# Editing a minibinder against an isochorismatase family protein

A loop histidine, able both to stack against side chains and to form hydrogen bonds, marks this site on a bacterial isochorismatase family protein. Nearby lie acidic loops and a helix bearing two adjacent leucines. Our binder is a helical protein of 67 residues.

Target sequence: MAKIPEHSALLVIDIQNDTESDAIPVMEGGTCLLNAPKVIQQFRKLQVPVIQIRELHRADHSDFGRELDGVEKVHCLEGTPAEEFHPSTAPIEGEYIITKRRYSAFFATDLDLLLRCLGIKRLYLIGGMTDICVRFTAVDAHQHNYHFHVVSDAVVGTSRQAHDMALLNMEYLQTGANITTEDVLALTR

Starting binder: MSEWRRQWRIEKKAVRSGVQAATFSTLFDEAMAEYMERGGTAREFVMNISEEELDRLIEEARREDAQ

The predicted pose of the binder on its target:
Amino acid sequence: MAKIPEHSALLVIDIQNDTESDAIPVMEGGTCLLNAPKVIQQFRKLQVPVIQIRELHRADHSDFGRELDGVEKVHCLEGTPAEEFHPSTAPIEGEYIITKRRYSAFFATDLDLLLRCLGIKRLYLIGGMTDICVRFTAVDAHQHNYHFHVVSDAVVGTSRQAHDMALLNMEYLQTGANITTEDVLALTR
Amino acid sequence: MSEWRRQWRIEKKAVRSGVQAATFSTLFDEAMAEYMERGGTAREFVMNISEEELDRLIEEARREDAQ
């Protein structure tokens, strides 16, 4: 049985309350919402820090930047149900919350400061979207000298093709980056 | 309704009833595997599972949580 590396943390990326709006495309056949609760429970059991990432935009739309130039529509507005975490994966006492207003969890946030203060060296990534927020976060983690893993069956992409290509891109950066929920559940303290 | 949105609502229903999400998700996955052994698909299971069957899985999760 594999031992979890010292100085590990879990990043739960953008698993937020669903709304009636289909502002962001989502692939079919994903297992993220089935597996994310299992992964989170395992990391809590192993007493590994869980860091909850939430995307929020001001109600006046002032901070979307270039996000609305493409496929995505207005989403994740403060003061709406979309600001809330999905209840199946919501933070508990003692977990950290980082709010972001762009795709990478590192961009214009205090995530790197928090990770340094906690002495973290290795990140496990779940949530969505595989090819956007997750991938951009993995790239920044790599560039900031963190080891990383993506839990490939606990992430969800904007399309199957984009999801698969993003997983290949992350494996390019670090051999063995792609792991599964089964691999996580097999970890010991 | 997409498979994602369906799964999202299923998980929300379970947690709102007071069960642990990981317990429910494990039982849901087991029921889906049984369905697939009988020749169905995962998508069919997610999209078509009845409220009665969901309630049965939630009650099972509640019993496991209480142990």
């Amino acid at each position: 049985m594999a031992k979890i590396p010292e100085h590990s943390a879990l990043l739960v990326i953008d698993i937020q309350n669903d709304t009636e709006s289909d502002a962001i495309p989502v692939m079919e056949g994903g297992t993220c919402l089935l597996n994310a609760p299992k992964v989170i429970q395992q990391f809590r059991k192993l007493q590994v820090p869980v860091i909850q990432i939430r995307e929020l935009h001001r109600a006046d739309h002032s901070d979307f930047g270039r996000e609305l130039d493409g496929v995505e529509k207005v989403h994740c507005l403060e003061g709406t149900p979309a600001e809330e975490f999905h209840p199946s994966t919501a933070p508990i006492e003692g977990e950290y919350i980082i709010t972001k207003r762009r795709y990478s969890a590192f961009f214009a946030t205090d995530l790197d400061l928090l990770l340094r203060c906690l002495g973290i060296k290795r990140l496990y990534l779940i949530g969505g979207m595989t090819d956007i927020c997750v991938r951009f976060t993995a790239v920044d983690a790599h560039q900031h000298n963190y080891h990383f893993h993506v839990v490939s069956d606990a992430v969800v992409g904007t399309s199957r093709q984009a999801h698969d290509m993003a997983l290949l891109n992350m494996e390019y950066l670090q051999t063995g980056a792609n792991i599964t929920t089964e691999d996580v559940l097999a970890l010991t303290r | 309704m997409s498979e994602w949105r369906r799964q999202w609502r299923i998980e929300k229903k379970a947690v709102r009833s007071g069960v642990q999400a990981a317990t429910f998700s494990t039982l849901f996955d087991e029921a889906m595997a049984e369905y697939m052994e009988r020749g169905g698909t995962a998508r069919e299971f997610v999209m078509n599972i009845s409220e009665e069957e969901l309630d049965r899985l939630i009650e099972e999760a509640r019993r496991e949580d209480a142990q």

Every structure and outcome here is computed rather than measured, and real binding may differ. Each mutant is made from, and compared with, the incumbent, the best design so far.

## E11V

Glu11, in the binder's first helix, only grazes the target's Leu33, Leu34, Pro37, His86 and Ser88. What does a small, nonpolar valine do here?

Prediction: The mutant ranks about level, so Glu11 stays. Valine rests against the target's His86, but the binder's Trp8 loses a hydrogen bond to that histidine. Gains and losses may cancel.

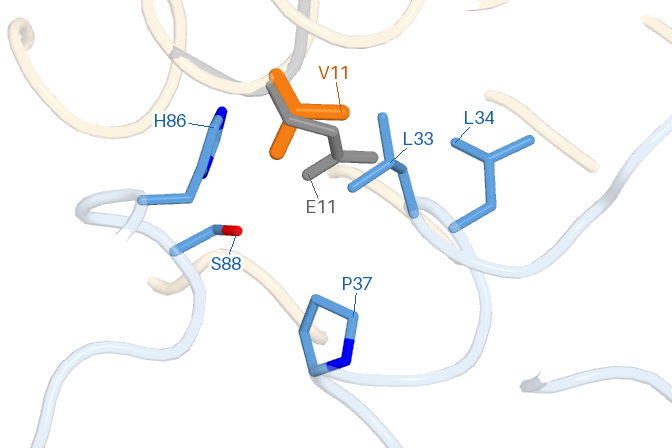
E11V, with the old side chain gray, the new one orange, and target Leu33, Leu34, Pro37, His86 and Ser88 blue. Only one of the repeated predictions is pictured each time, with dashes for its possible hydrogen bonds; some don't hold up in repeat predictions, and the text doesn't count them.

## E3M

The binder's Glu3, early in helix 1, hydrogen-bonds to the backbone of target Gly29 but lies near the like-charged target Glu28. How does an uncharged methionine fare?

Prediction: It ranks far lower and is dropped. No reliable binding arrangement emerges, so there are no new contacts to explain the fall.

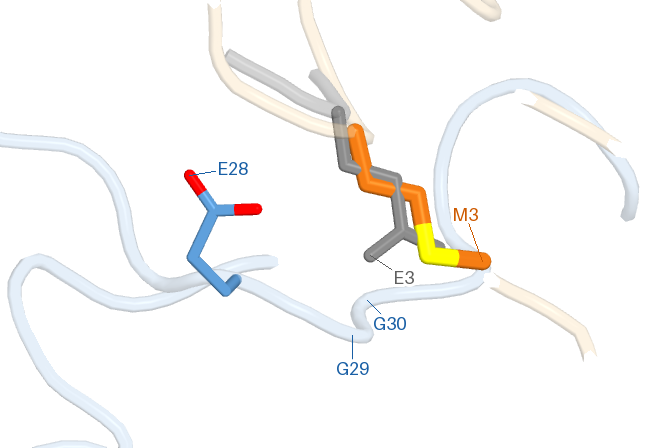
E3M, laid onto the earlier design's pose, with target Glu28, Gly29 and Gly30.

## E11Y

Return to the binder's Glu11, which skims the target around Leu33 and His86. What if it becomes a large aromatic residue?

Prediction: Tyrosine is inferior by the score. It contacts target Leu33, Leu34, Pro37 and Ser88, but binder Arg9 loses its salt bridge to target Glu20, and binder Ser25 its packing against target Leu34. The ring may fit only at its neighbours' expense.

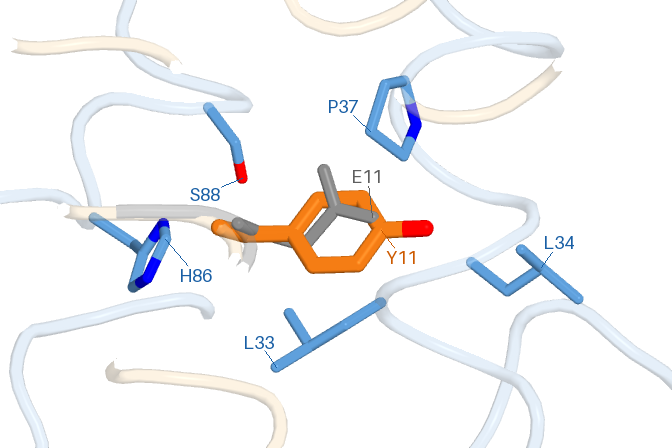
E11Y among target Leu33, Leu34, Pro37, His86 and Ser88.

## S25Y

In binder helix 2, Ser25 lies against the target's Leu34 and Lys38 and hydrogen-bonds to that leucine's backbone. What follows when tyrosine replaces it?

Prediction: The design ranks far lower, with no dependable placement on the target. The likeliest inference is that the ring needs more room than this spot offers.

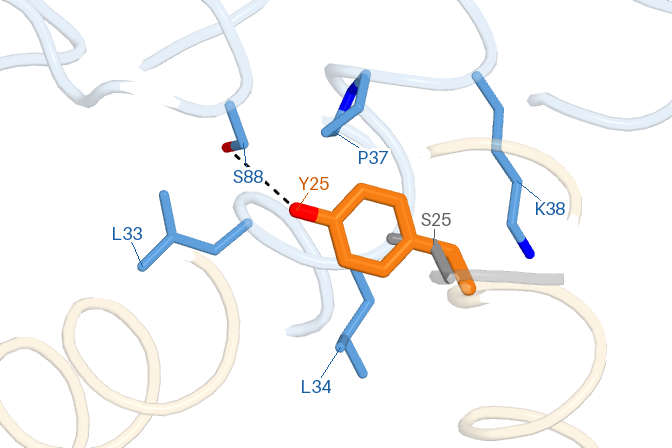
S25Y near target Leu33, Leu34, Pro37, Lys38 and Ser88.

## W4Y

Trp4, in binder helix 1, covers a hydrophobic patch made of the target's Val26, Leu33 and Val156. How does tyrosine compare?

Prediction: This mutant ranks higher and becomes the incumbent. Tyrosine covers the same residues, and binder Gln7 now meets target Leu34, although some packing is lost elsewhere. A smaller ring may shield the patch while letting the helix settle more comfortably.

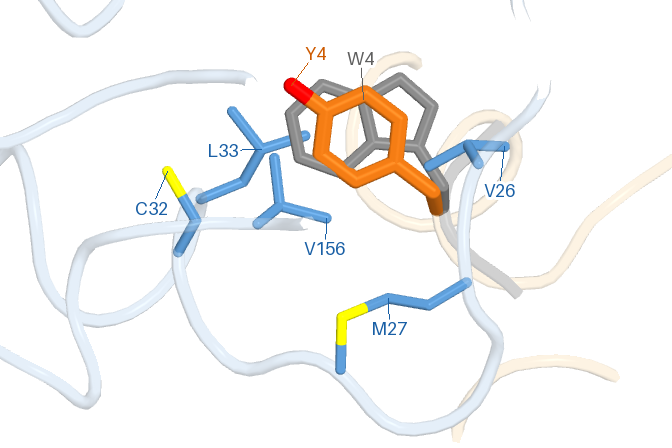
W4Y with target Val26, Met27, Cys32, Leu33 and Val156.

## E3N

With Tyr4 in place, binder Glu3 still bonds to the target's Gly29 backbone, close to its Glu28. What about asparagine, polar but neutral?

Prediction: By the score it is far inferior. Asparagine keeps the hydrogen bond, so that bond alone seems not to account for glutamate's value. Binder Ser25 loses its bond to target Leu34, but the contacts do not readily explain so large a drop.

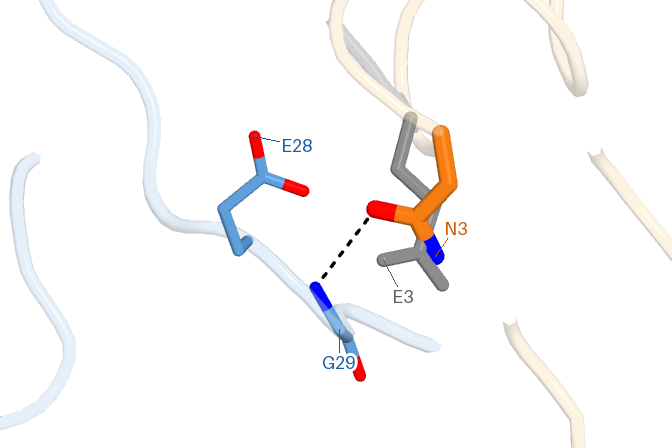
E3N beside target Glu28 and Gly29.

## V15A

Farther along helix 1, the binder's Val15 leans on the target's Pro87 and Ser88. Does trimming it to alanine matter?

Prediction: The ranking hardly moves, and Val15 stays. Alanine reaches both residues too, which suggests that valine's extra methyl groups add little.

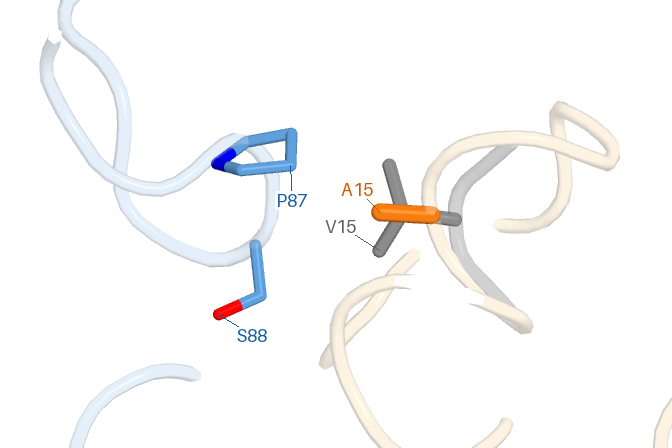
V15A beside target Pro87 and Ser88.

## A21M

Ala21, at the start of binder helix 2, sits against the target's Pro37 and Ser88. What happens with a long, flexible methionine?

Prediction: The mutant ranks far lower. Methionine touches the same pair, while binder Lys12 loses its packing against target Pro87. The added bulk plausibly disturbs a close fit.

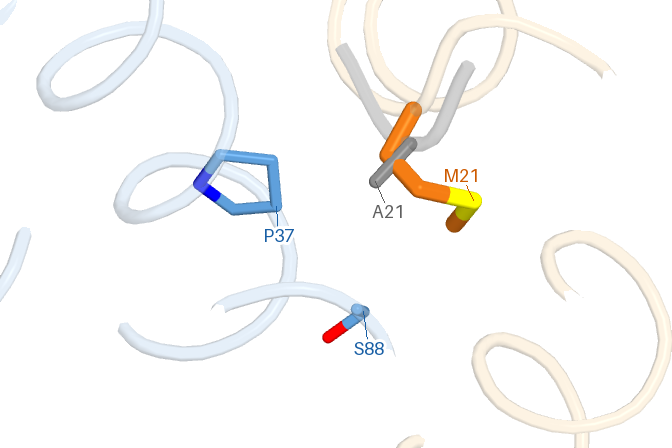
A21M with target Pro37 and Ser88.

## W8M

Trp8, in binder helix 1, contacts the target's Asn17, Asp18, Leu33 and His86, and its backbone hydrogen-bonds to that histidine. What comes of exchanging its rings for methionine?

Prediction: Methionine is superior by the score, and W8M joins W4Y in the incumbent. It keeps the backbone bond and the packing with target Asn17, Leu33 and His86. Binder Lys12 gains a hydrogen bond to target Asn17 and contact with His86, perhaps because the slimmer side chain lets it approach.

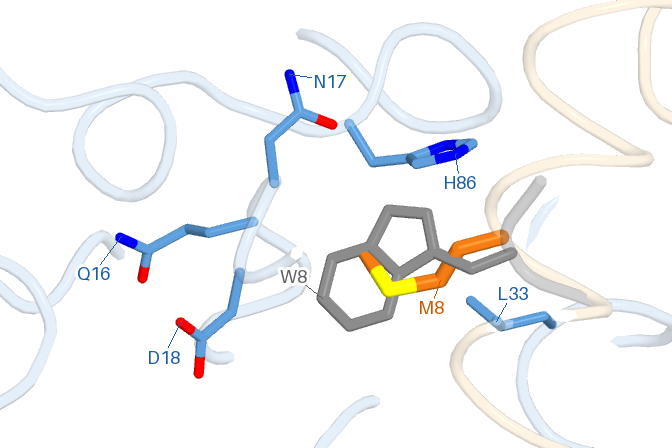
W8M among target Gln16, Asn17, Asp18, Leu33 and His86.

## E3M alongside Tyr4 and Met8

The incumbent has changed, but its Glu3 still sits by target Glu28 and bonds to target Gly29. How does methionine do in this setting?

Prediction: It ranks lower, though the fall is less steep than before. Methionine lies against both target residues, and its backbone hydrogen-bonds to Glu28. Glutamate's advantage may lie within the binder, since negative charge often stabilizes the start of a helix.

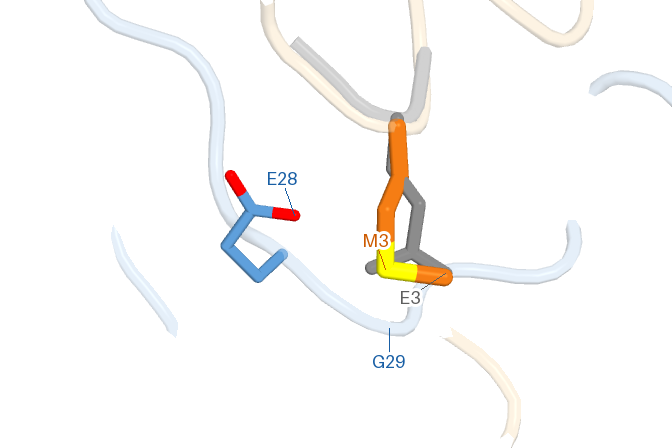
E3M beside target Glu28 and Gly29.

## R43K

From binder helix 3, Arg43 forms a salt bridge with the target's Glu28. Does it matter whether arginine or lysine supplies the charge?

Prediction: The two rank about equally, and Arg43 is retained. Lysine preserves the bridge and also packs against that glutamate, so either positive side chain appears to serve.

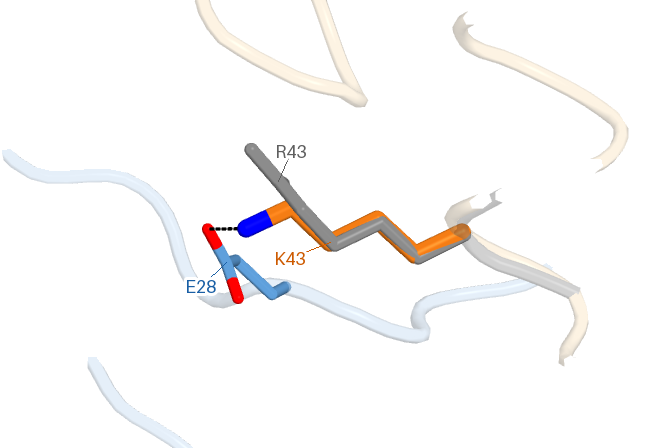
R43K facing target Glu28.

## M8H

The binder's Met8 nestles among the target's Asn17, Leu33 and His86. What does a compact, polar histidine do in its place?

Prediction: This mutant is far inferior by the score. It adds a hydrogen bond to target His86 but loses packing with Asn17, and binder Arg5 loses its salt bridges to target Asp18 and Asp22. The rigid, polar ring may fit poorly enough to unsettle its surroundings.

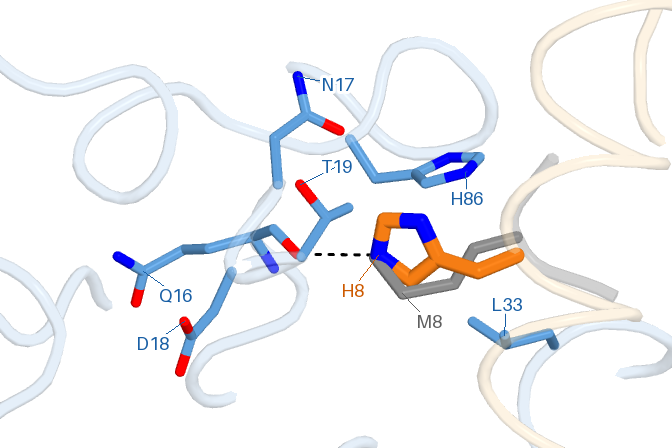
M8H among target Gln16, Asn17, Asp18, Thr19, Leu33 and His86.

## K12S

Lys12, in binder helix 1, hydrogen-bonds to the target's Asn17 and lies along its His86 and Pro87. What if it is shortened to serine?

Prediction: The rank is essentially unchanged, and Lys12 stays. Serine only brushes target His86 and Pro87, and binder Arg5 loses its bridge to target Asp22. These contacts seem dispensable, which cautions us against crediting the lysine for the gain from W8M.

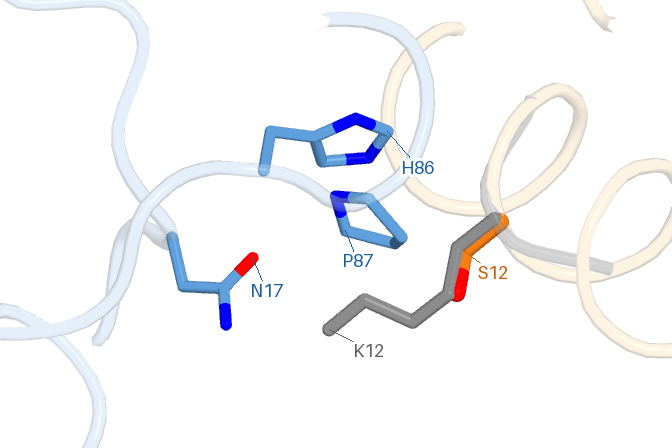
K12S near target Asn17, His86 and Pro87.

## A21I

Consider again the binder's Ala21, set against target Pro37 and Ser88. How does a branched isoleucine fare?

Prediction: It ranks lower than alanine. Its partners are the same, and some contacts appear elsewhere, but binder Met8 and Lys12 both lose their hold on target Asn17. As with methionine, extra volume here seems to shift the neighbouring helix.

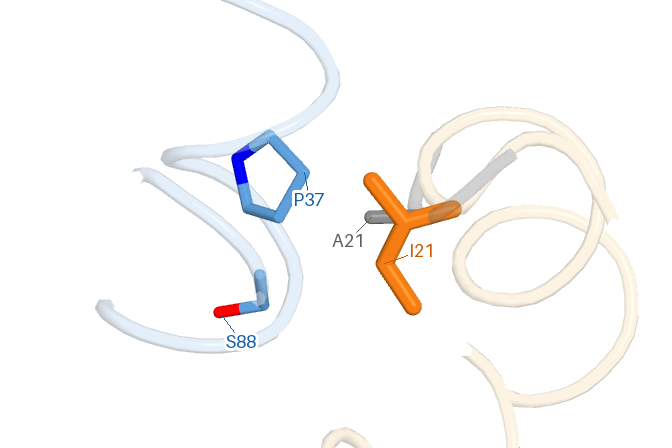
A21I with target Pro37 and Ser88.

## A22Y

Next door, the binder's Ala22 touches Pro37, Lys38 and Gln41 on the target helix. What does tyrosine change?

Prediction: The result is inferior by the score, so Ala22 remains. Tyrosine keeps target Pro37 and Gln41 but gives up Lys38, and binder Gln20 loses its hydrogen bond to that glutamine. A methyl group probably lets the helices sit closer.

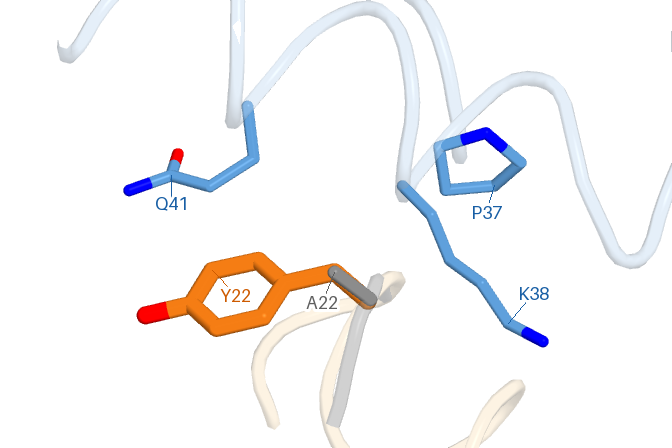
A22Y against target Pro37, Lys38 and Gln41.

## E11L

The binder's Glu11 still makes only glancing contact with the target's Leu33, Leu34, His86 and Ser88. Where does leucine place?

Prediction: It ranks higher, and E11L is carried forward. Leucine packs against target Leu33 with no contact lost elsewhere. It may offer the reach that valine lacks without tyrosine's bulk, though those edits are made in an earlier incumbent.

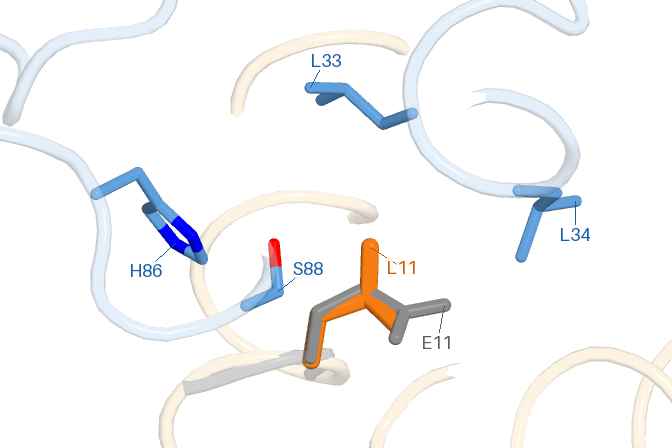
E11L among target Leu33, Leu34, His86 and Ser88.

## M8F

In the new incumbent, Met8 touches the target's Asn17, Asp18, Leu33 and His86. How does phenylalanine, aromatic but nonpolar, compare?

Prediction: The mutant ranks lower. The ring keeps target Leu33 and His86 and reaches Gln16, but leaves Asn17 and Asp18. Since tryptophan and histidine also trail methionine, flexibility may matter more here than a flat surface.

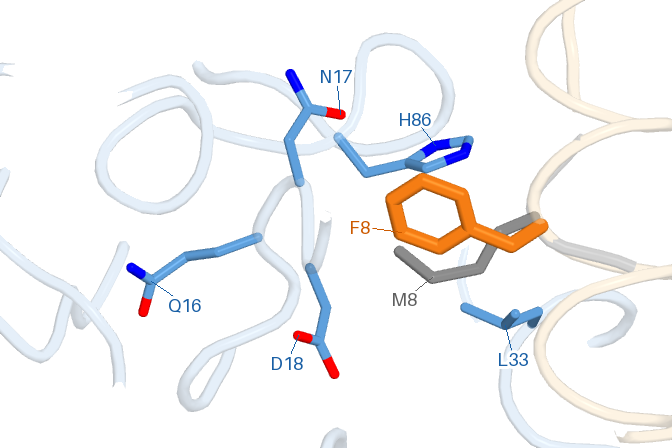
M8F among target Gln16, Asn17, Asp18, Leu33 and His86.

## S25A

The binder's Ser25 rests on target Leu34 and hydrogen-bonds to its backbone. What happens when a change to alanine removes the hydroxyl?

Prediction: The designs rank about the same, and Ser25 stays. Alanine keeps the packing without the bond, while binder Arg5 gains a hydrogen bond to the backbone of target Ser21. Read alongside S25Y, this suggests that small size matters more than the hydroxyl.

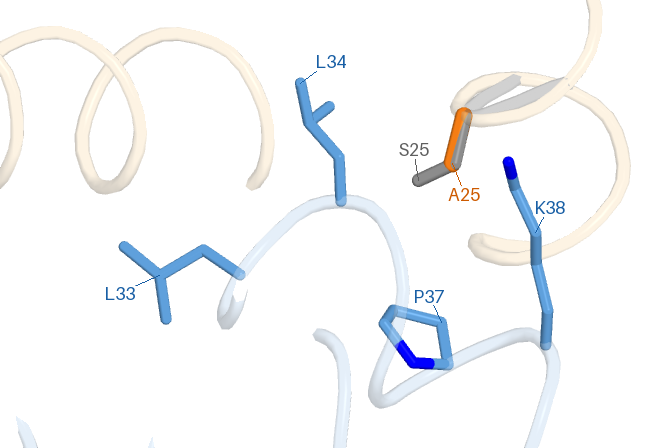
S25A near target Leu33, Leu34, Pro37 and Lys38.

## What does this target want from a binder?

The best design overall carries W4Y, W8M and E11L. It ranks far higher than the start, and its interface is predicted with confidence.

Final binder: MSEYRRQMRILKKAVRSGVQAATFSTLFDEAMAEYMERGGTAREFVMNISEEELDRLIEEARREDAQ

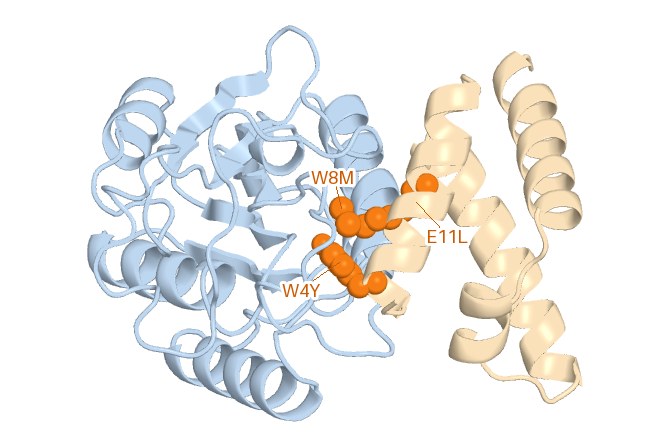
The whole final complex, with the target pale blue, the binder pale orange, and the side chains from W4Y, W8M and E11L as orange spheres.

The predictions favor a largely hydrophobic face on binder helix 1, gathered around the target's Leu33. They prefer tyrosine over tryptophan at binder position 4, a flexible methionine at 8 beside target His86, and a medium-sized leucine at 11. On helix 2 they favor small side chains against the target helix: alanine at 21 and 22, and serine or alanine at 25.

Around this core, modelled salt bridges join binder Arg5, Asp29 and Arg43 to target Asp18, Lys38 and Glu28, respectively. Lysine does about as well at binder position 43, as do serine at 12 and alanine at 15.

The predictions disfavor bulk at binder positions 21, 22 and 25, and rings at 8 and 11. They also favor keeping Glu3 despite the like charge beside it, a reminder that an awkward-looking contact need not mark a residue worth replacing.